# Mutating a nanobody against a Spo0A C-terminal domain-containing protein

The target is a sporulation initiation factor Spo0A C-terminal domain-containing protein from Pumilibacter.

Target sequence: MEKQVTRMTVQRLLISLGVTPKSNGYRYLTSAIMIKLEKRPGDVTMLRLCEQLGAENNATAASVERSMRFAIERAYNLNKLSGINDLFNAYVITKSPTLSDFIMYLVEYLDSFYQFDDLRIV

Starting nanobody, numbered sequentially along the chain: QVQLVESGGGLVQSGDSLRLSCTASGRSTRFFSLGWYRQAPGKRRELVADIDFLLVIKYADSVKGRFTISRDNTKDTVYLQMNSLKPEDTAVYYCNARLLASGLEYWGKGTQVTVSS

Computed backbone of the complex, before any changes:
Amino acid sequence: MEKQVTRMTVQRLLISLGVTPKSNGYRYLTSAIMIKLEKRPGDVTMLRLCEQLGAENNATAASVERSMRFAIERAYNLNKLSGINDLFNAYVITKSPTLSDFIMYLVEYLDSFYQFDDLRIV
Amino acid sequence: QVQLVESGGGLVQSGDSLRLSCTASGRSTRFFSLGWYRQAPGKRRELVADIDFLLVIKYADSVKGRFTISRDNTKDTVYLQMNSLKPEDTAVYYCNARLLASGLEYWGKGTQVTVSS
């Protein structure tokens, strides 16, 4: 049986890396990673991703981006992002990652080893 | 380095239950995929059950509904609860720990499970 990526899969990954459920950054990062995993034609840029999430949450793209960056920085400062190095068994995280790099690492990991499941079908 | 030590194997009768445990040492297996494989005499090693660090589980079709895999990261331990055992479950059961991205992989020495009629 193939391994399936669900919203809960993404949430467990974020929690395992120190991104806690209490922040808007957690919810935004969860949704951002799910959107990237969908692999729509015409790749989603970081700007369009933040605009989409802002529209869906009555927030500006800048506010969305800032919330996500803050959640990542907090996890890094708590020494929790070293878990990415453990996942890859390599020295990937040497300093606080950019938002784009953080999302890329997680999307690449999930895309390599899991099947995306479209959670909008209910 | 990760060392894996299985326990809980033995001789049981058809219909019985048995619980296997595998404890890792050397480094944390928190981010590892942990699993159970088995090898019967004259057969190739086959997957029984696998549970990754995101709690995504995979079972062999032959054991679905009868076997349950679980893990406890605070003890670096993976379990296999084997219910309704059949003679065809007779095999050496091996613990496996693998980092998916790097391919880093470790095996236990195995524990014998024998199911008599």

Every structure and outcome here is a computed prediction, and no affinity has been measured.

## L54P

What happens when proline replaces the binder's Leu54, in CDR2? The mutant scores far below the starting design, our first template. Leu54 nestles among the target's Thr9, Arg12, Leu13 and Tyr114, and its backbone hydrogen-bonds to Arg12. With proline, the complex cannot be modelled reliably. The rigid ring may distort the loop, and the template keeps leucine.

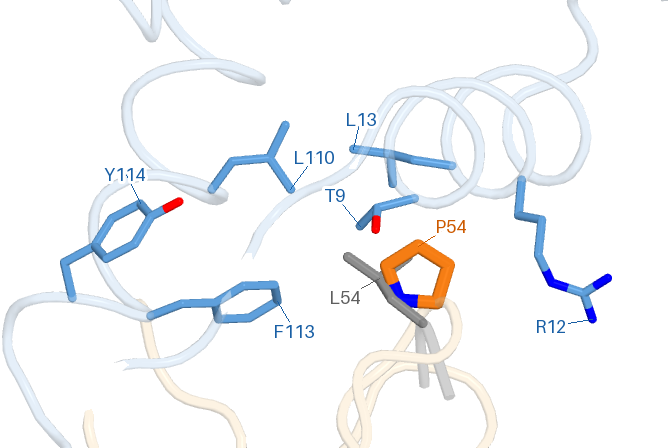
L54P near the target's Thr9, Arg12, Leu13 and Tyr114, with the old side chain gray, the new one orange and target residues blue. These views use one predicted model apiece and draw its polar contacts as dashes; the text follows the consensus of the predictions, so the two can differ.

## L99A

How does the binder fare with Leu99 in CDR3 trimmed to alanine? The mutation is predicted to be harmful. Leucine rests against the target's Asn89, whereas alanine makes no lasting contact, probably because it is too short. The binder's Ser102 picks up Asn89, but that apparently does not compensate.

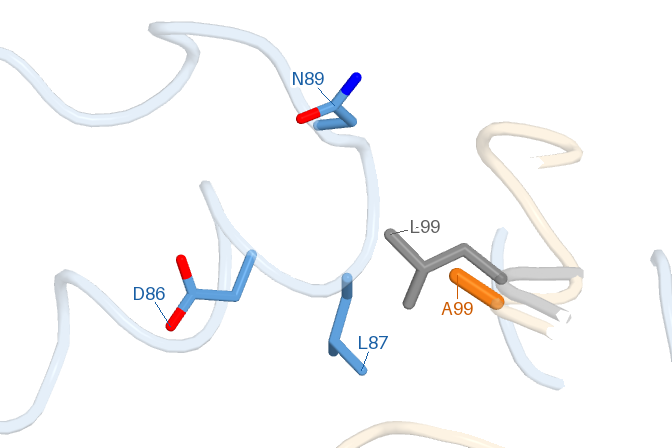
L99A beside the target's Asp86, Leu87 and Asn89.

## F31W

What does tryptophan do in place of Phe31 in CDR1? It scores above the template. Phenylalanine lies against the target's Leu17, Gly83, Asp86 and Leu87. Tryptophan keeps all of these, reaches Ser16 and hydrogen-bonds to Asp86.

A broader ring with an NH donor seems well suited to this hydrophobic patch with an acidic neighbor. The gain comes even though the binder's Arg30 loses its hydrogen bond to the Ser16 backbone and Leu54 loses touch with Tyr114. F31W joins the template.

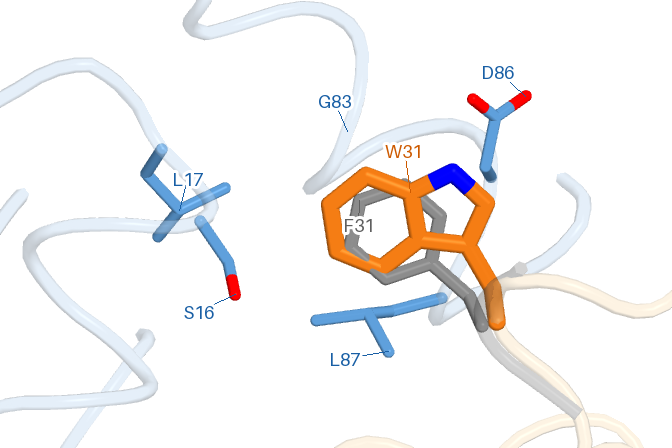
F31W with the target's Ser16, Leu17, Gly83, Asp86 and Leu87.

## F53P

What follows from putting proline at Phe53 in CDR2? The score falls far below the template's. Phenylalanine bridges the target's Leu13, Leu87 and Tyr109, while proline only grazes Tyr109. The binder's Trp31 now meets Leu13 but gives up its hydrogen bond to Asp86, and Ala101 parts from Tyr109. Removing the aromatic ring seems to unsettle neighboring loops as well.

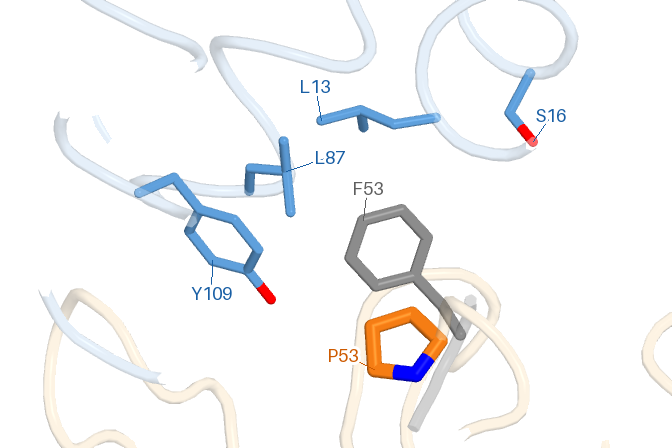
F53P among the target's Leu13, Ser16, Leu87 and Tyr109.

## S33D

Does a negative charge at Ser33 in CDR1 make a difference? The mutation is predicted to be harmless but no help, so serine stays. Serine hardly reaches the target's Lys3, and aspartate forms a salt bridge with it. However, the binder's Asp50 loses its own bridge to that lysine, so one ion pair appears simply to replace another. Elsewhere, Leu99 and Ser102 gain contacts with Leu87 and Asn89, while Val56 loses Tyr114.

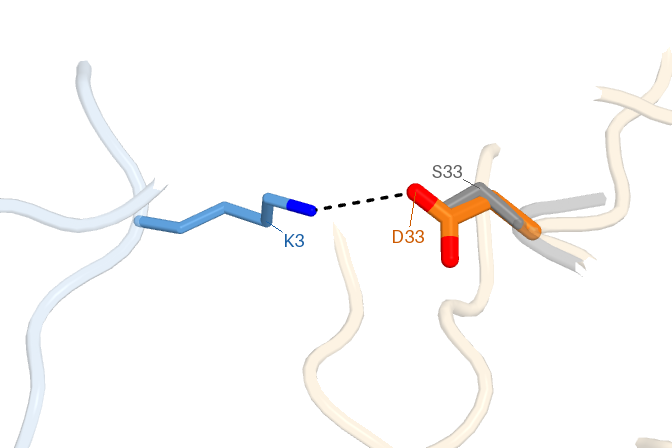
S33D next to the target's Lys3.

## F53Y

What is the effect of adding a hydroxyl to the binder's Phe53? Tyrosine scores below the template. It still meets the target's Leu87 and Tyr109 but no longer Leu13. The hydroxyl gains no hydrogen bond to the target, and probably sits poorly in these largely nonpolar surroundings.

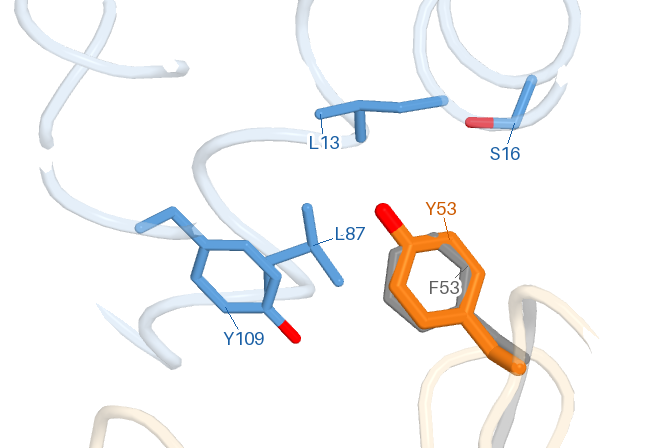
F53Y with the target's Leu13, Ser16, Leu87 and Tyr109.

## W31Y

How does tyrosine compare with the binder's new Trp31? The exchange is predicted to be harmful. Tyrosine stays against the target's Gly83, Asp86 and Leu87 and hydrogen-bonds to the Ser16 backbone, and the binder's Leu54 regains Tyr114. But the Leu17 contact and the hydrogen bond to Asp86 both disappear. Of the three aromatics, only tryptophan provides both, which may explain its lead.

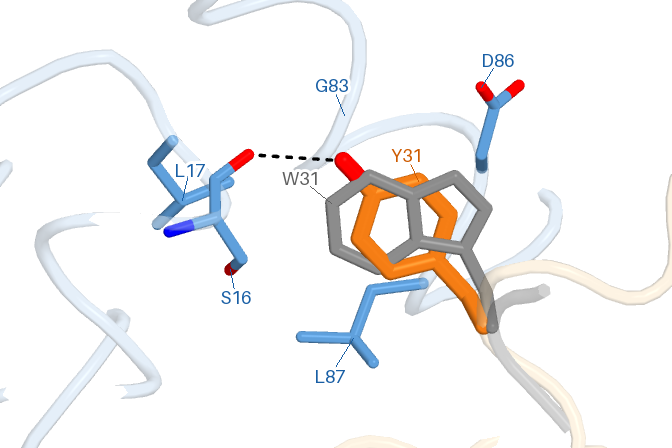
W31Y near the target's Ser16, Leu17, Gly83, Asp86 and Leu87.

## L54F

What if the binder's Leu54 becomes phenylalanine? This mutant scores well below the template. Leucine fits against the target's Thr9, Arg12 and Leu13, with its backbone bonded to Arg12, but phenylalanine yields no trustworthy arrangement of the complex. Both side chains are hydrophobic, so size or shape is the likelier problem.

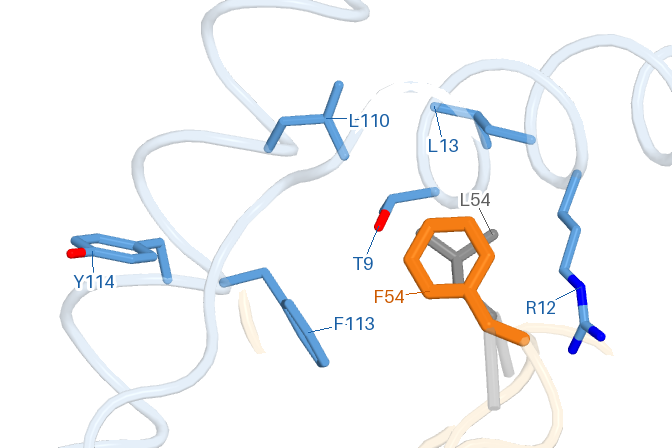
L54F near the target's Thr9, Arg12, Leu13 and Tyr114.

## L100E

What comes of swapping Leu100 in CDR3 for glutamate? The mutation is predicted to be helpful, and it enters the template. Both side chains lie against the target's Phe113, and the only new contact is between the binder's Leu54 and the target's Tyr114. Glutamate may touch the ring with its methylenes while leaving its charge in water. No new salt bridge appears, however, and the contacts do not fully explain the gain.

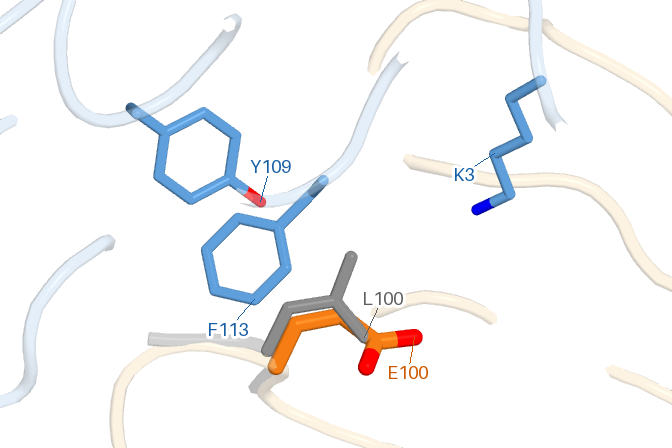
L100E with the target's Lys3, Tyr109 and Phe113.

## A101N

How does asparagine perform in place of Ala101 in CDR3? It lands far below the template. Both residues touch the target's Phe88, Tyr109 and Phe113, so the contacts alone do not account for the drop. Plausibly, this aromatic cluster suits a methyl group better than a larger, polar amide that finds no hydrogen bond there.

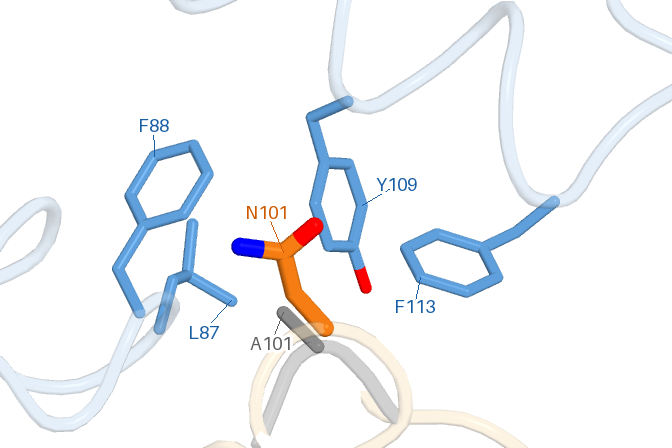
A101N among the target's Leu87, Phe88, Tyr109 and Phe113.

## L54Y

Where does tyrosine at the binder's position 54 leave the design? It is predicted to be very harmful. Leucine contacts the target's Thr9, Arg12, Leu13 and Tyr114, while the tyrosine mutant has no dependable binding geometry. As with phenylalanine, a flat ring may not fit a space that accepts a branched chain.

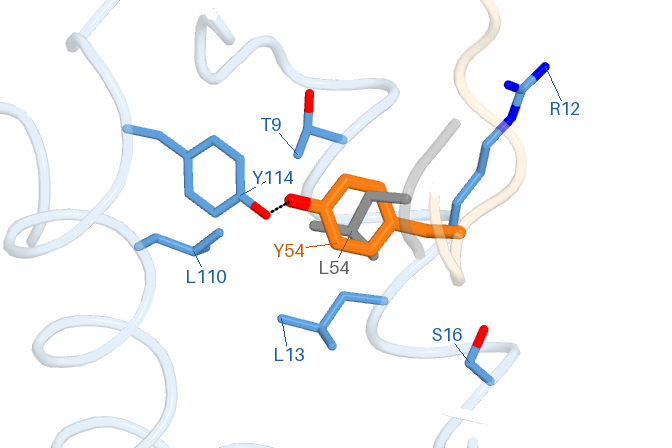
L54Y beside the target's Thr9, Arg12, Leu13 and Tyr114.

## K58E

What does reversing the charge of Lys58 in CDR2 do? The mutant scores about level with the template and is not carried forward. Lysine touches the target's Met1 and Lys3, while glutamate touches only Met1, and the binder's Leu55 loses Arg12. An acid might be expected to pair with Lys3, but no salt bridge forms. Charge seems to matter little at this position.

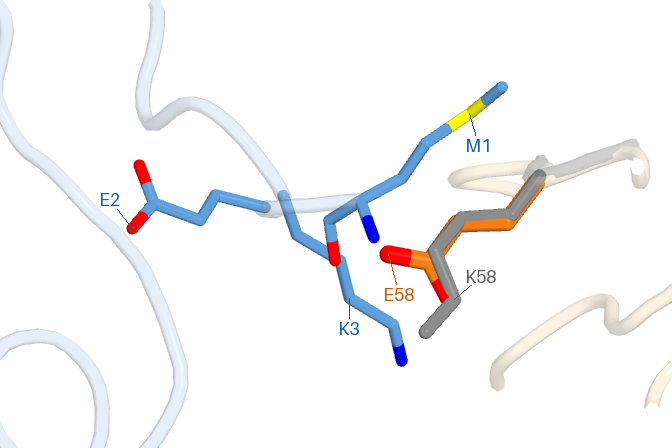
K58E near the target's Met1, Glu2 and Lys3.

## L54Q

How does the binder respond to glutamine at Leu54? Its score drops far below the template's. Leucine's contacts with the target's Thr9, Arg12, Leu13 and Tyr114 give way to a complex too uncertain to interpret. Glutamine is close to leucine in size but polar. Taken with the other substitutions, this suggests that the site needs both leucine's shape and its nonpolar character.

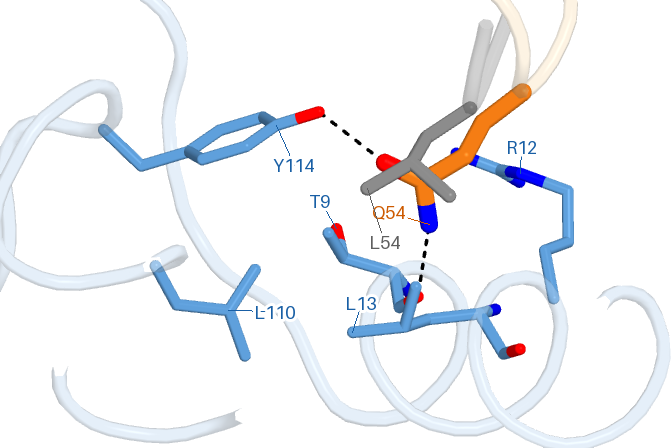
L54Q with the target's Thr9, Arg12, Leu13 and Tyr114.

## K58W

What happens with tryptophan at the binder's Lys58? The mutant scores above the template and replaces it. Like glutamate, tryptophan keeps the contact with the target's Met1 and drops the one with Lys3. Since glutamate brings no gain, removing the positive charge is unlikely to be the whole reason. The broad ring may cover methionine better, though the contacts do not establish this.

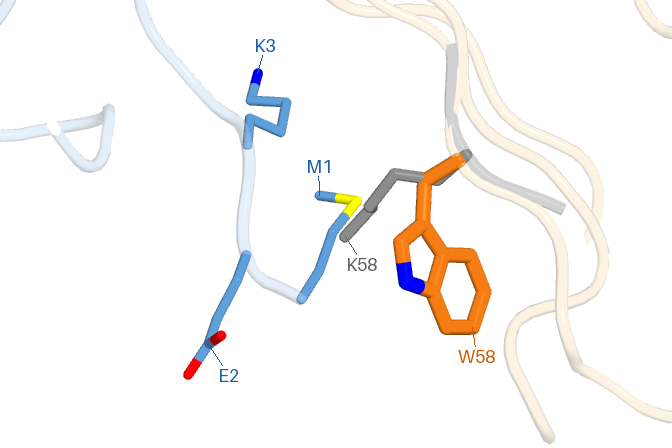
K58W beside the target's Met1, Glu2 and Lys3.

## L99F

What is the result of enlarging the binder's Leu99 to phenylalanine? The mutation is predicted to be strongly harmful. In the present template, leucine rests on the target's Leu87, whereas phenylalanine meets Asp86 and Asn89. Although the binder's Ser102 gains Asn89, Trp31 loses Leu17, Ala101 loses Phe113 and Leu104 loses Asn89. Alanine seems too small here, and phenylalanine bulky enough to displace its neighbors.

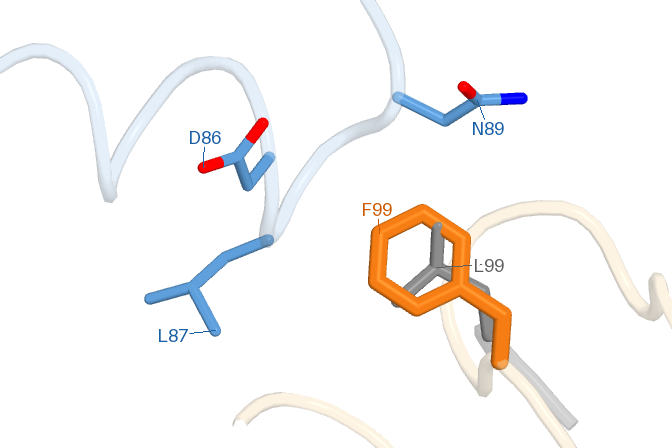
L99F near the target's Asp86, Leu87 and Asn89.

## F53Y

How does tyrosine at the binder's position 53 fare now that Glu100 and Trp58 are present? It scores far below the template, a larger setback than before. Again it keeps the target's Leu87 and Tyr109 and loses Leu13. This time the binder's Leu54 also loses Tyr114, while Asp50 gains a salt bridge with Lys3. Losing Leu13 in both backgrounds supports the idea that the plain phenyl ring fits best.

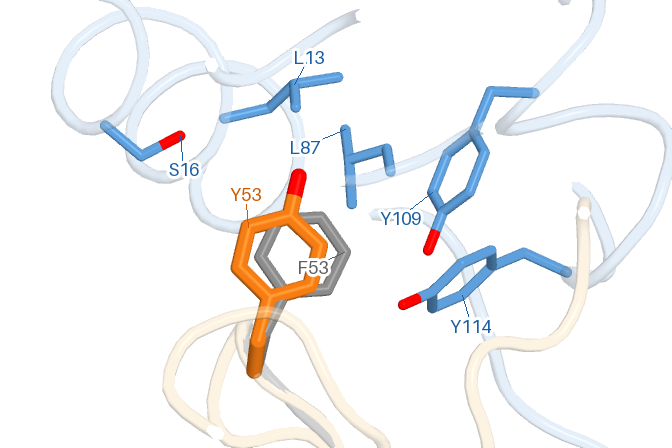
F53Y among the target's Leu13, Ser16, Leu87, Tyr109 and Tyr114.

## D52S

What changes when Asp52 in CDR2 becomes serine? The mutant scores below the template. Aspartate forms a salt bridge with the target's Lys3 and a hydrogen bond with Tyr114. Serine, shorter and uncharged, makes neither and touches Phe113 instead.

The whole binder shifts. Its Leu47 and Asp50 leave Met1, Leu54 leaves Tyr114, and framework residues Tyr37 and Leu47 meet the target's C-terminal Phe116, Arg120 and Val122. Asp52 therefore seems to help fix the binder's orientation.

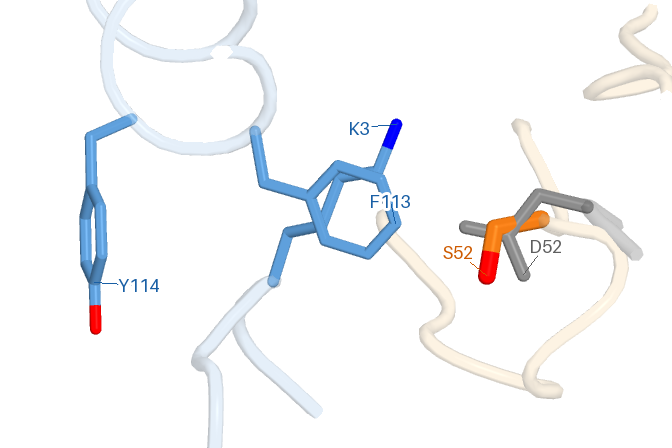
D52S with the target's Lys3, Phe113 and Tyr114.

## A101K

How does lysine do in place of the binder's Ala101? It is predicted to be very harmful. Lysine retains the target's Phe88 and Tyr109 and reaches Glu108, making a salt bridge and a hydrogen bond to its backbone, but loses Phe113. The binder's Asp52 also loses its bond to Tyr114, and Leu47 and Asp50 leave Met1 as the framework gains contacts near the target's C-terminus. As with asparagine, a larger polar residue seems ill suited to the aromatic cluster, even with a new salt bridge.

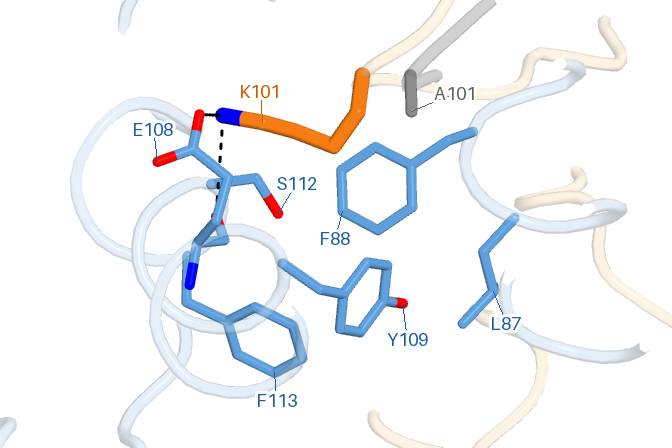
A101K near the target's Phe88, Glu108, Tyr109 and Phe113.

## L54P

What does proline at the binder's position 54 do in the current template? Once more, the mutant scores far below it. This time proline can be placed against the target's Thr9, Arg12 and Leu13, but it lacks leucine's Tyr114 contact and backbone hydrogen bond to Arg12. Proline has no backbone NH and restricts the loop, either of which could cost that bond.

The binder's Asp52 also loses its hydrogen bond to Tyr114, and Ala101 loses Phe113. New pairings of Asp50 with Lys3, Asp52 with Phe113 and Phe53 with Ser16 apparently cannot make up for this.

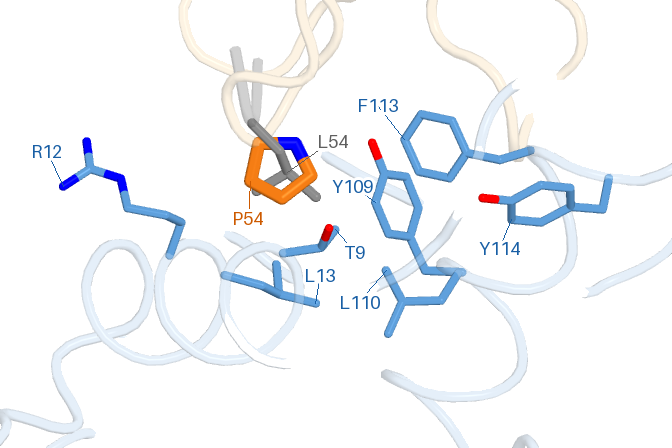
L54P among the target's Thr9, Arg12, Leu13, Phe113 and Tyr114.

## F31W+K58W+L100E

The best design carries F31W+K58W+L100E. It scores far above the starting nanobody, and its interface is predicted with confidence.

Final sequence: QVQLVESGGGLVQSGDSLRLSCTASGRSTRWFSLGWYRQAPGKRRELVADIDFLLVIWYADSVKGRFTISRDNTKDTVYLQMNSLKPEDTAVYYCNARLEASGLEYWGKGTQVTVSS

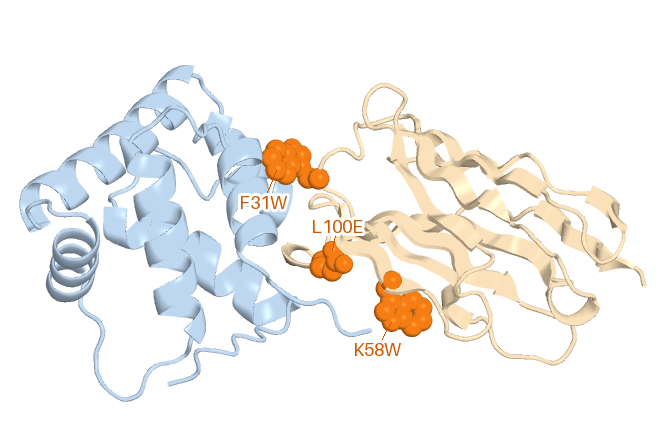
The final complex, with the target pale blue, the binder pale orange and the side chains from F31W+K58W+L100E as orange spheres.

## What this target wants from a binder

The predictions favor closely fitted nonpolar side chains at the core of the interface. The binder's Leu54 belongs against the target's Thr9, Arg12, Leu13 and Tyr114, with its backbone bonded to Arg12. Phe53 spans Leu13, Leu87 and Tyr109. Position 101 does best with a small alanine against Phe88, Tyr109 and Phe113, and position 99 with a medium-sized leucine beside Leu87.

Tryptophan is favored at 31, where it covers Leu17 and Leu87 and bonds to Asp86, and at 58, beside Met1. Aspartate at 52 is preferred for linking Lys3 and Tyr114, and glutamate scores above leucine at 100, next to Phe113.

The predictions argue against proline or tyrosine at 53, against proline, phenylalanine, tyrosine or glutamine at 54, against larger polar residues at 101, and against alanine or phenylalanine at 99. They also give no reason to add a salt bridge that merely replaces another or comes at the expense of the core contacts.